# Mutating a minibinder at its interface with YtxJ

The target is the bacillithiol system redox-active protein YtxJ from Bacteroidota.

Target sequence: MDFFDFSPSISLEDIEKRSEKRRQIILKHSTRCIISSMALRNLTQCDAEADCWVLDLLNHRELSNEISVRYQITHQSPQIILLHHGEVQLSASHEQITCELLTKDYGQ

Starting binder sequence: NPGRRLTKKRLAKILMREIKPNFYRAVRKIRRRGDLSLGKMALKFIEEILKEDAKYYSEADLRTLRRYVRTLKRLIRELQ

The two are predicted to dock like this:
Amino acid sequence: MDFFDFSPSISLEDIEKRSEKRRQIILKHSTRCIISSMALRNLTQCDAEADCWVLDLLNHRELSNEISVRYQITHQSPQIILLHHGEVQLSASHEQITCELLTKDYGQ
Amino acid sequence: NPGRRLTKKRLAKILMREIKPNFYRAVRKIRRRGDLSLGKMALKFIEEILKEDAKYYSEADLRTLRRYVRTLKRLIRELQ
């Protein structure tokens, strides 16, 4: 899994376009929360073919709100949102952020 | 924007930068709420680092992490 810093220089439309070729994960990450740090470590150990966009919630509140509005997903911290073929395939929060979720087959 | 795999060494730097400033605030929150489950998750997280990834941390950071383990174990005993 490859990791990217998610900043306003890249749009959600760009991430959706990327999801046509390779699954895209948005990670809402709090650098001040030990559970979010645990989730980050868990994701780095995951043997899944995906790109992970790490959004620093302390510095990107507007982008975090845009994500919640666009995908109709109530904000949580930490939270992952998996995109494939331009669509949300799953979301998970807190201790539910597991590698098992990323290895499941959710169809095409 | 090229992506990269997070190496264990780079992850260790990130995790210490996040854990150290926030650890005792987390302990206070766990104690105040009586949140035994969160205390156990935090303990497991740090114990896994020490068991699996110790070679990527400085000796000073390992001493810090071992101190955090003792603090969390004491906290868990208090909440049981």
């Amino acid at each position: 899994m490859d990791f990217f810093d998610f900043s306003p220089s890249i749009s959600l439309e760009d991430i959706e376009k990327r999801s046509e070729k390779r699954r895209q994960i948005i990670l809402k990450h709090s650098t001040r929360c030990i559970i979010s740090s645990m989730a980050l470590r868990n994701l780095t150990q995951c043997d899944a073919e995906a790109d992970c966009w790490v959004l620093d919630l302390l510095n990107h509140r507007e982008l975090s709100n845009e994500i919640s509005v666009r995908y109709q997903i109530t904000h949580q911290s930490p939270q992952i949102i998996l995109l494939h073929h331009g669509e949300v395939q799953l979301s998970a929060s807190h201790e539910q952020i597991t590698c098992e979720l990323l290895t499941k087959d959710y169809g095409q | 924007n090229p992506g990269r795999r997070l190496t264990k060494k780079r992850l260790a730097k990130i995790l210490m930068r996040e854990i150290k400033p926030n650890f005792y605030r987390a302990v206070r929150k766990i104690r105040r709420r009586g949140d035994l489950s969160l205390g156990k998750m935090a303990l497991k997280f740090i114990e896994e680092i020490l068991k699996e990834d110790a070679k990527y941390y400085s000796e000073a950071d390992l001493r810090t992490l071992r101190r955090y383990v003792r603090t969390l174990k004491r906290l868990i005993r208090e909440l049981q």

Every structure and outcome here is a computed prediction, and no binding measurements were involved.

## The helical face around the target's R41

The first candidate carried F45→Y/I49→W in the binder's second helix. F45 had packed against the target's I34, S37, M38 and R41, and I49 against R41. The predicted effect on binding, judged against the starting design, was a large reduction, so that design remained the incumbent, the best so far. The binder shifted: W49 still met R41, but Y45 kept only M38 and hydrogen-bonded to the target's N42. The added hydroxyl, the bulky indole or both may have fitted poorly.

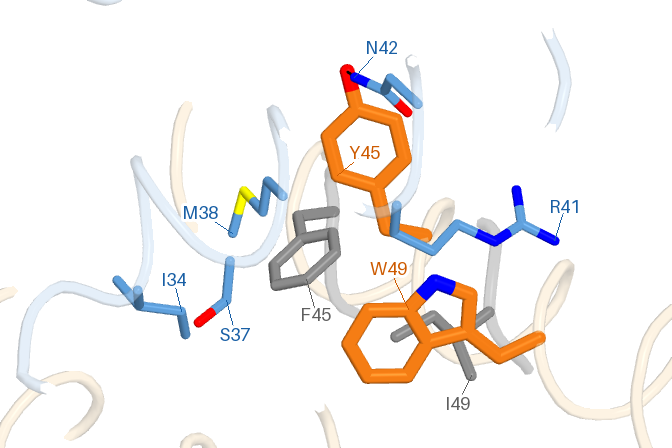
F45→Y/I49→W near the target's I34, M38, R41 and N42, with old side chains gray, new ones orange and target residues blue. Each close-up shows one of several predicted models, with close polar atoms joined by dashes; the text counts only contacts that most of the models share.

L15→V/E18→R altered the first helix, where L15 had rested on the target's S37 and R41, and E18 had hydrogen-bonded to H29 and S37 and touched T31. The pair greatly weakened predicted binding. No reliable binding geometry emerged, so shortened packing and reversed charge are only possible causes.

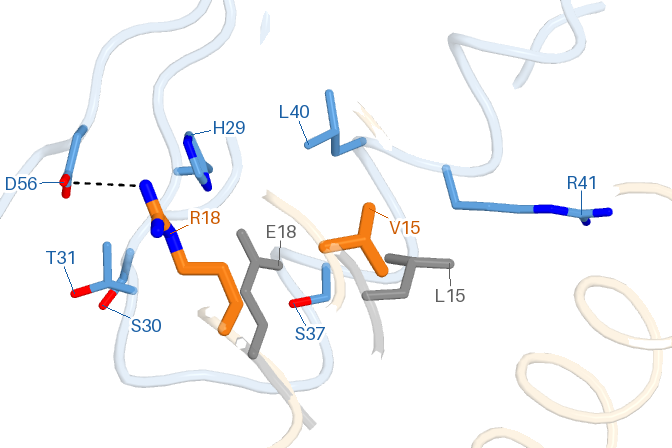
L15→V/E18→R near the target's H29, T31, S37 and R41.

R10→K/M16→A/A26→T/R31→L changed first-helix residues with no consistent target contact, apart from A26 grazing the target's I34. Following these mutations, the modelled complex was about equally stable, and the incumbent stayed. T26 packed on I34 and contacts near the binder's N-terminus rearranged, while the other substituted residues remained off the interface, which probably explains their small effect.

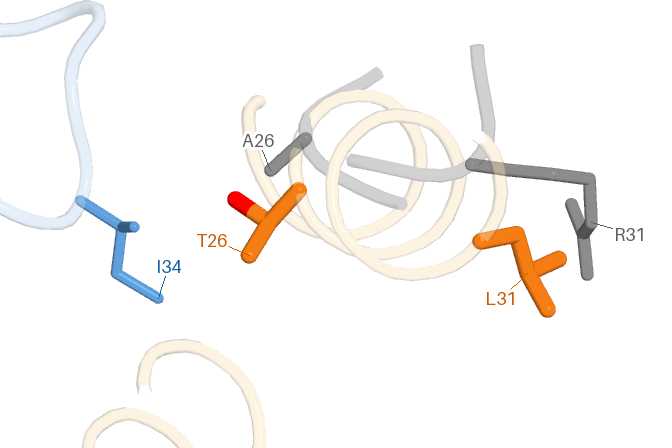
A26→T/R31→L with the target's I34.

Next came A42→F/E52→N in the second helix. A42 had no lasting contact, while E52 formed a salt bridge with the target's R41. The predicted effect on binding was an improvement, and this candidate became the incumbent. In a shifted pose, F42 reached the target's I34, N52 only brushed R41, and the binder's N-terminal loop hydrogen-bonded to the backbone of the target's F3 and D5. Added hydrophobic packing may have helped, as may removing one of several acids around R41.

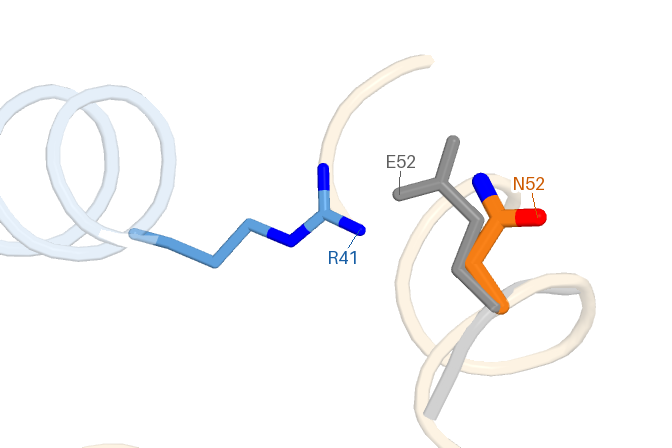
E52→N beside the target's R41, with the old binder laid onto the new pose.

## The N-terminal loop and the edges of the helices

L6→F/E48→G involved both loop and second helix. L6 had paired with the backbone of the target's F3 and packed on F3, F4, D5 and V54, while E48 held R41 through a salt bridge and a backbone hydrogen bond. The mutations left predicted binding essentially unchanged and were not kept. F6 reproduced leucine's contacts, and G48 retained the backbone bond, suggesting that this salt bridge was dispensable.

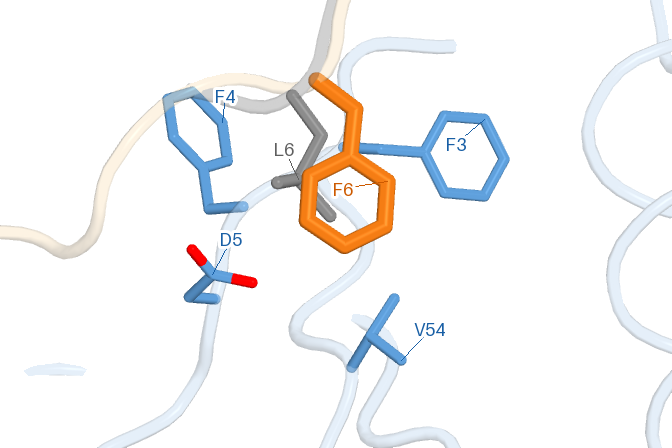
L6→F against the target's F3, F4, D5 and V54.

In R4→G/K8→M/A26→T/S37→R, only the loop residue R4 had been making a steady contact, a backbone hydrogen bond with the target's D5. Following these mutations, the modelled complex was more stable, and all four were carried forward. G4 preserved that bond, which needs no side chain. M8 packed on the target's T44, T26 grazed I34, and the binder's new R37 formed a salt bridge with the target's E95. The added packing and charge pairing plausibly contributed, though neither was tested alone.

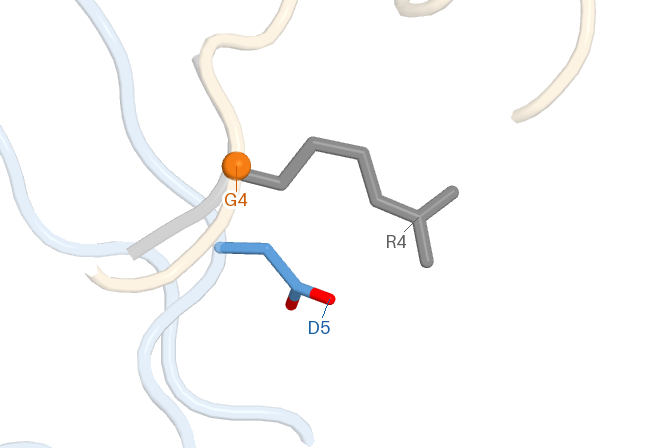
R4→G beside the target's D5.

P21→R/E48→G replaced a first-helix proline that lacked steady contacts and, again, the glutamate paired with the target's R41. The predicted effect on binding was an improvement, giving a new incumbent. G48 kept its backbone bond and the binder's F42 gained the target's M38, but R21 lay near the like-charged R32 of the target. The contacts explain little here. Since E48→G had accompanied a neutral result earlier, removing a helix-distorting proline may have mattered.

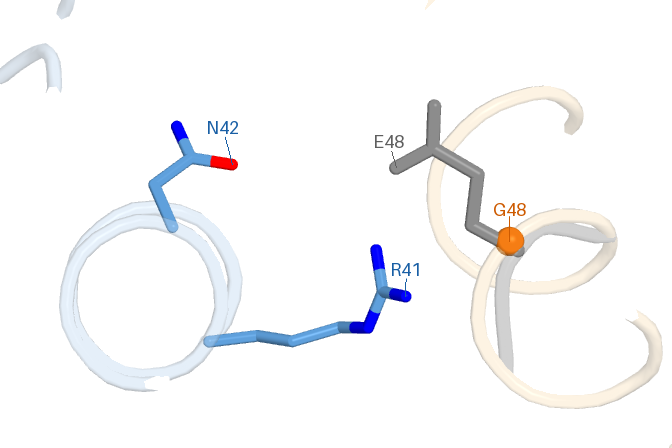
E48→G near the target's R41 and N42.

P2→Y/E18→T changed a loop proline that skimmed the target's I10 and the glutamate bonded to its H29 and S37. The pair weakened predicted binding. Y2 found no steady partner, while T18 touched T31 and S37 without hydrogen-bonding to H29 or S37. Threonine was probably too short to replace the carboxylate.

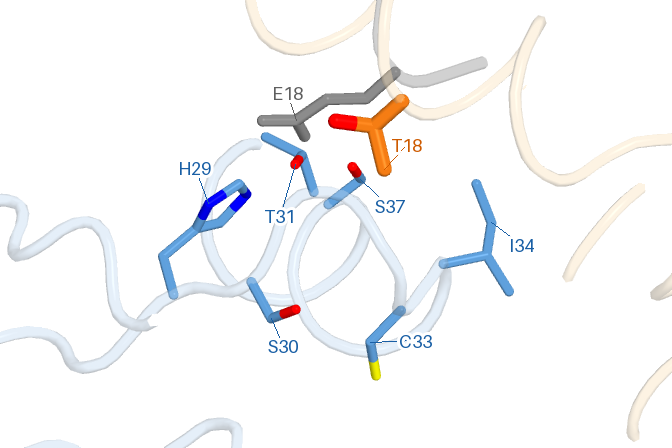
E18→T near the target's H29, T31 and S37.

G3→L/L11→W enlarged a loop glycine lying loosely by the target's F4, D5, I10 and W53, and a first-helix leucine packed on F3 and L40. Following these mutations, the modelled complex was less stable. L3 packed on F4 and W53, and W11 additionally reached T44 and V54. However, the binder's G4 lost its backbone bond to D5, and L6 lost F4 and D5. The extra bulk apparently displaced the loop.

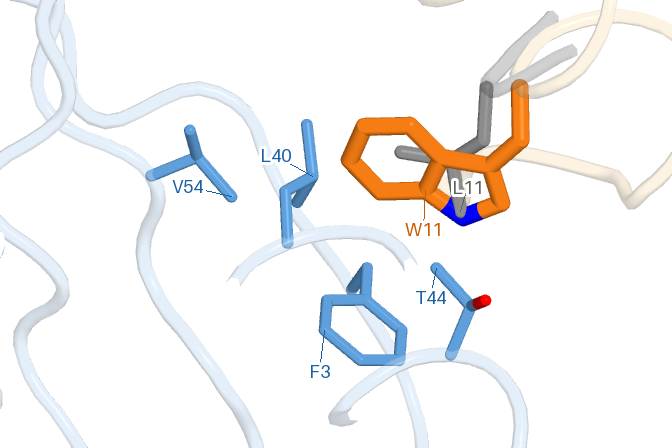
L11→W among the target's F3, L40, T44 and V54.

R5→K/I49→D followed. R5 had formed a salt bridge with the target's D2 and packed on F4, while I49 lay against R41. The predicted effect on binding was a reduction. K5 kept both partners and D49 formed a salt bridge with R41, but the binder's G48 and D53 lost hydrogen bonds to the target's R41 and Q45, respectively. A new charge pair seemingly could not replace nonpolar packing along the arginine.

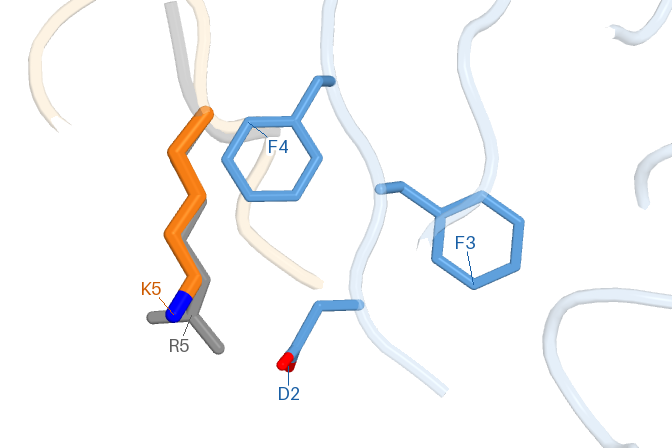
R5→K beside the target's D2, F3 and F4.

## The target's H29–M38 stretch and its neighbors

E18→R/R37→H/F42→I/D53→N touched both helices. On the target, E18 had bonded to H29 and S37, R37 to E95, and D53 to R41 and Q45, while F42 covered I34 and M38. The mutations greatly weakened predicted binding. R18 traded its hydrogen bonds for a salt bridge with the target's D56, H37 lost E95, I42 kept only I34, and N53 merely hydrogen-bonded to R41. These losses probably added up.

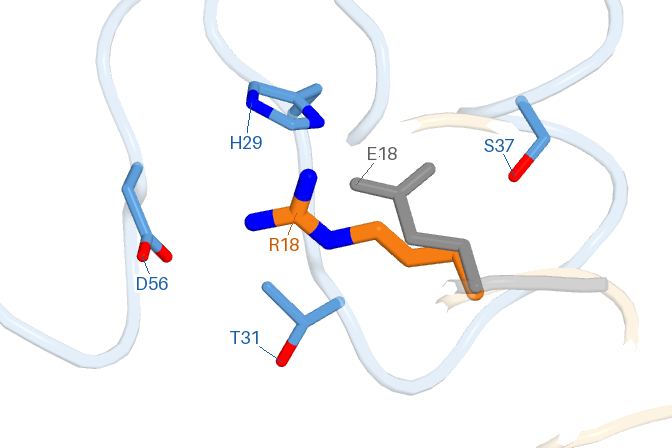
E18→R near the target's H29, T31, S37 and D56.

P2→R/E18→L/L38→Y/M41→Y again changed the proline near the target's I10 and the glutamate at H29 and S37. In the second helix, L38 had packed on the target's I35, and M41 on M38 and E95. Following these mutations, the modelled complex was far less stable. R2 had no steady partner, L18 could not hydrogen-bond through its side chain, Y38 made only glancing contacts, and Y41 kept just M38. The binder's R37 also lost E95. Missing polar bonds and ill-fitting rings were both plausible causes.

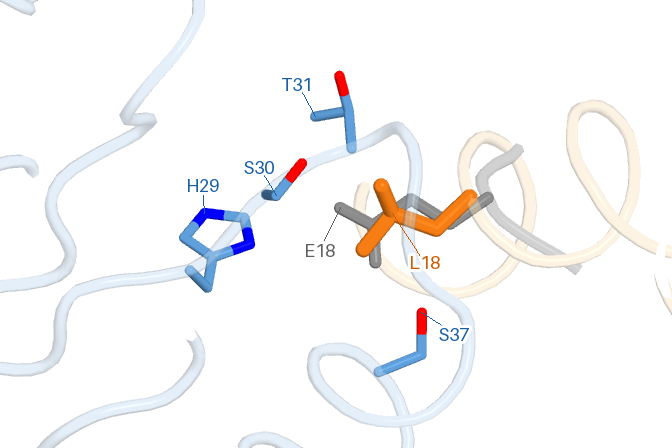
E18→L near the target's H29, T31 and S37.

R21→E/F42→N replaced the arginine near the target's R32 and the ring on its I34 and M38. The predicted effect on binding was roughly neutral, and the incumbent stayed. E21 formed no steady salt bridge, and N42 touched only M38. Relief of repulsion may have offset lost packing, or neither side chain mattered much.

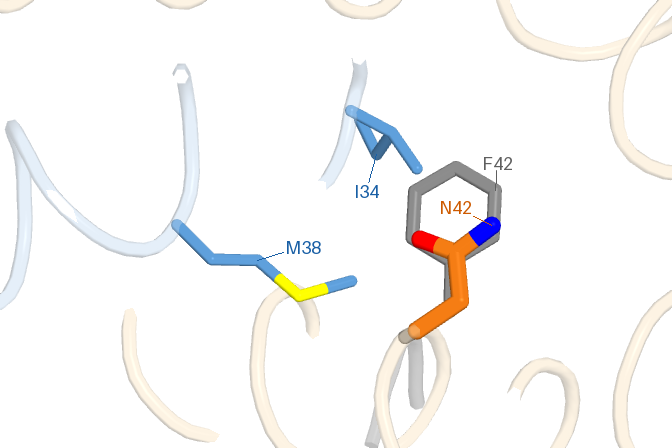
F42→N beside the target's I34 and M38.

R25→K/K55→R exchanged basic residues. R25, in the first helix, had hydrogen-bonded to the backbone of the target's R32, while K55, in the second, had no regular partner. The exchange left predicted binding about unchanged and was dropped. Neither new residue held a contact, suggesting that R25's bond contributed little.

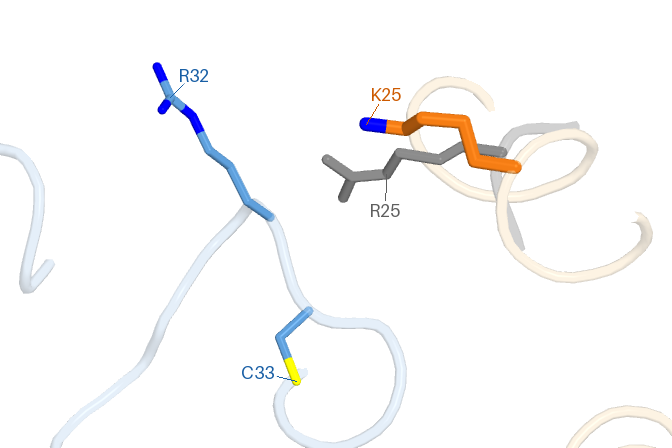
R25→K near the target's R32 and C33.

E18→N/N22→G/R37→H/M41→Q altered E18's bonds to the target's H29 and S37, N22's contacts with the T31 backbone and R32, R37's salt bridge with E95, and M41's packing on M38 and E95. Following these mutations, the modelled complex was less stable. N18 bonded to S37 but not H29, G22 only grazed I34, H37 disengaged, and Q41 hardly reached methionine's former partners. The thinner polar network probably contributed.

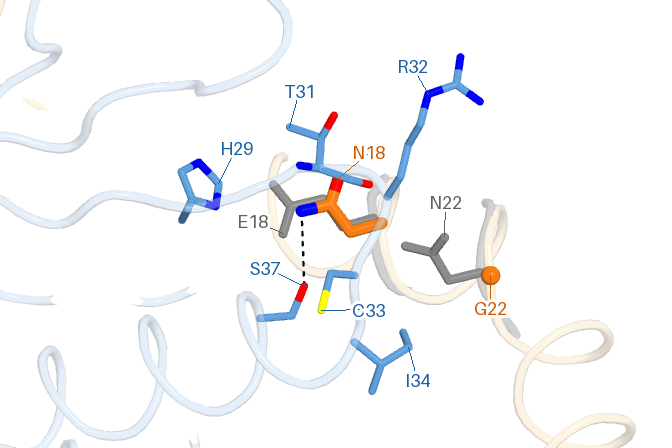
E18→N/N22→G near the target's H29, T31, R32 and S37.

## Along the target's I34–Q45 helix

P2→Y/L15→F changed the proline by the target's I10 and the leucine on its S37, L40 and R41. The predicted effect on binding was about neutral, so the incumbent remained. Y2 brushed the target's F4 and W53, and F15 kept L40 and R41, apparently an adequate substitute. Tolerance of Y2 here points to E18→T as the likelier cause of that earlier pair's decline.

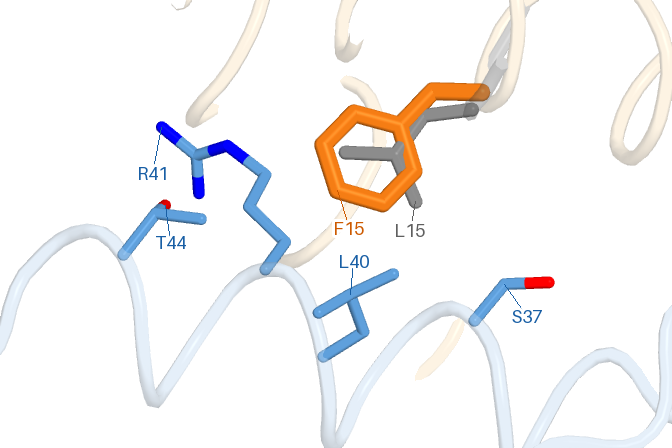
L15→F against the target's S37, L40, R41 and T44.

I19→V/N52→S shortened a first-helix residue grazing the target's I34 and a second-helix residue grazing R41 and Q45. The pair left predicted binding much as it was and was not adopted. The same faint contacts persisted, consistent with both positions being peripheral.

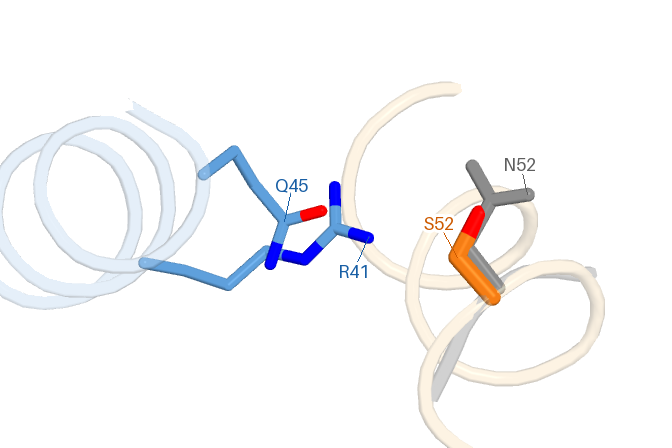
N52→S near the target's R41 and Q45.

## What the predictions favor at this interface

The best design combined R4→G/K8→M/P21→R/A26→T/S37→R/A42→F/E48→G/E52→N. Its interface was modelled with confidence, and its predicted binding was far better than the starting design's.

Final binder sequence: NPGGRLTMKRLAKILMREIKRNFYRTVRKIRRRGDLRLGKMFLKFIEGILKNDAKYYSEADLRTLRRYVRTLKRLIRELQ

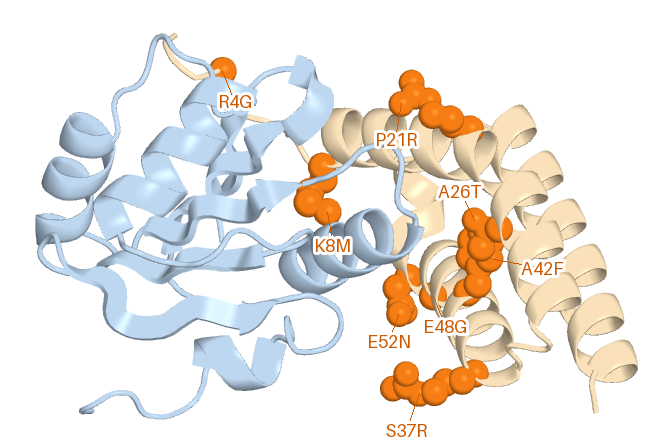
The final complex, with the target pale blue, the binder pale orange and side chains that differ from the start as orange spheres.

Because mutations came in groups, individual preferences remain inferences. The predictions favor a nonpolar face on the target's I34–T44 stretch, built from binder M8, L11, L15, L38, M41, F45 and I49. Phenylalanine was tolerated at 15, and F42 appeared replaceable. They also favor an N-terminal loop paired with the backbone of the target's F3 and D5, with a basic residue at binder position 5 for D2 and leucine or phenylalanine at 6.

Among polar contacts, the clearest preference is binder E18 bonding to the target's H29 and S37, since every candidate replacing it fared worse. Binder R37 facing the target's E95, and D53 facing R41 and Q45, also look worth keeping, whereas acids at 48 and 52 seemed unnecessary.

The predictions discourage aspartate at binder position 49 and added bulk at 3 and 11, at 38 and 41, or at 45 and 49, where larger side chains came with the loss of existing contacts.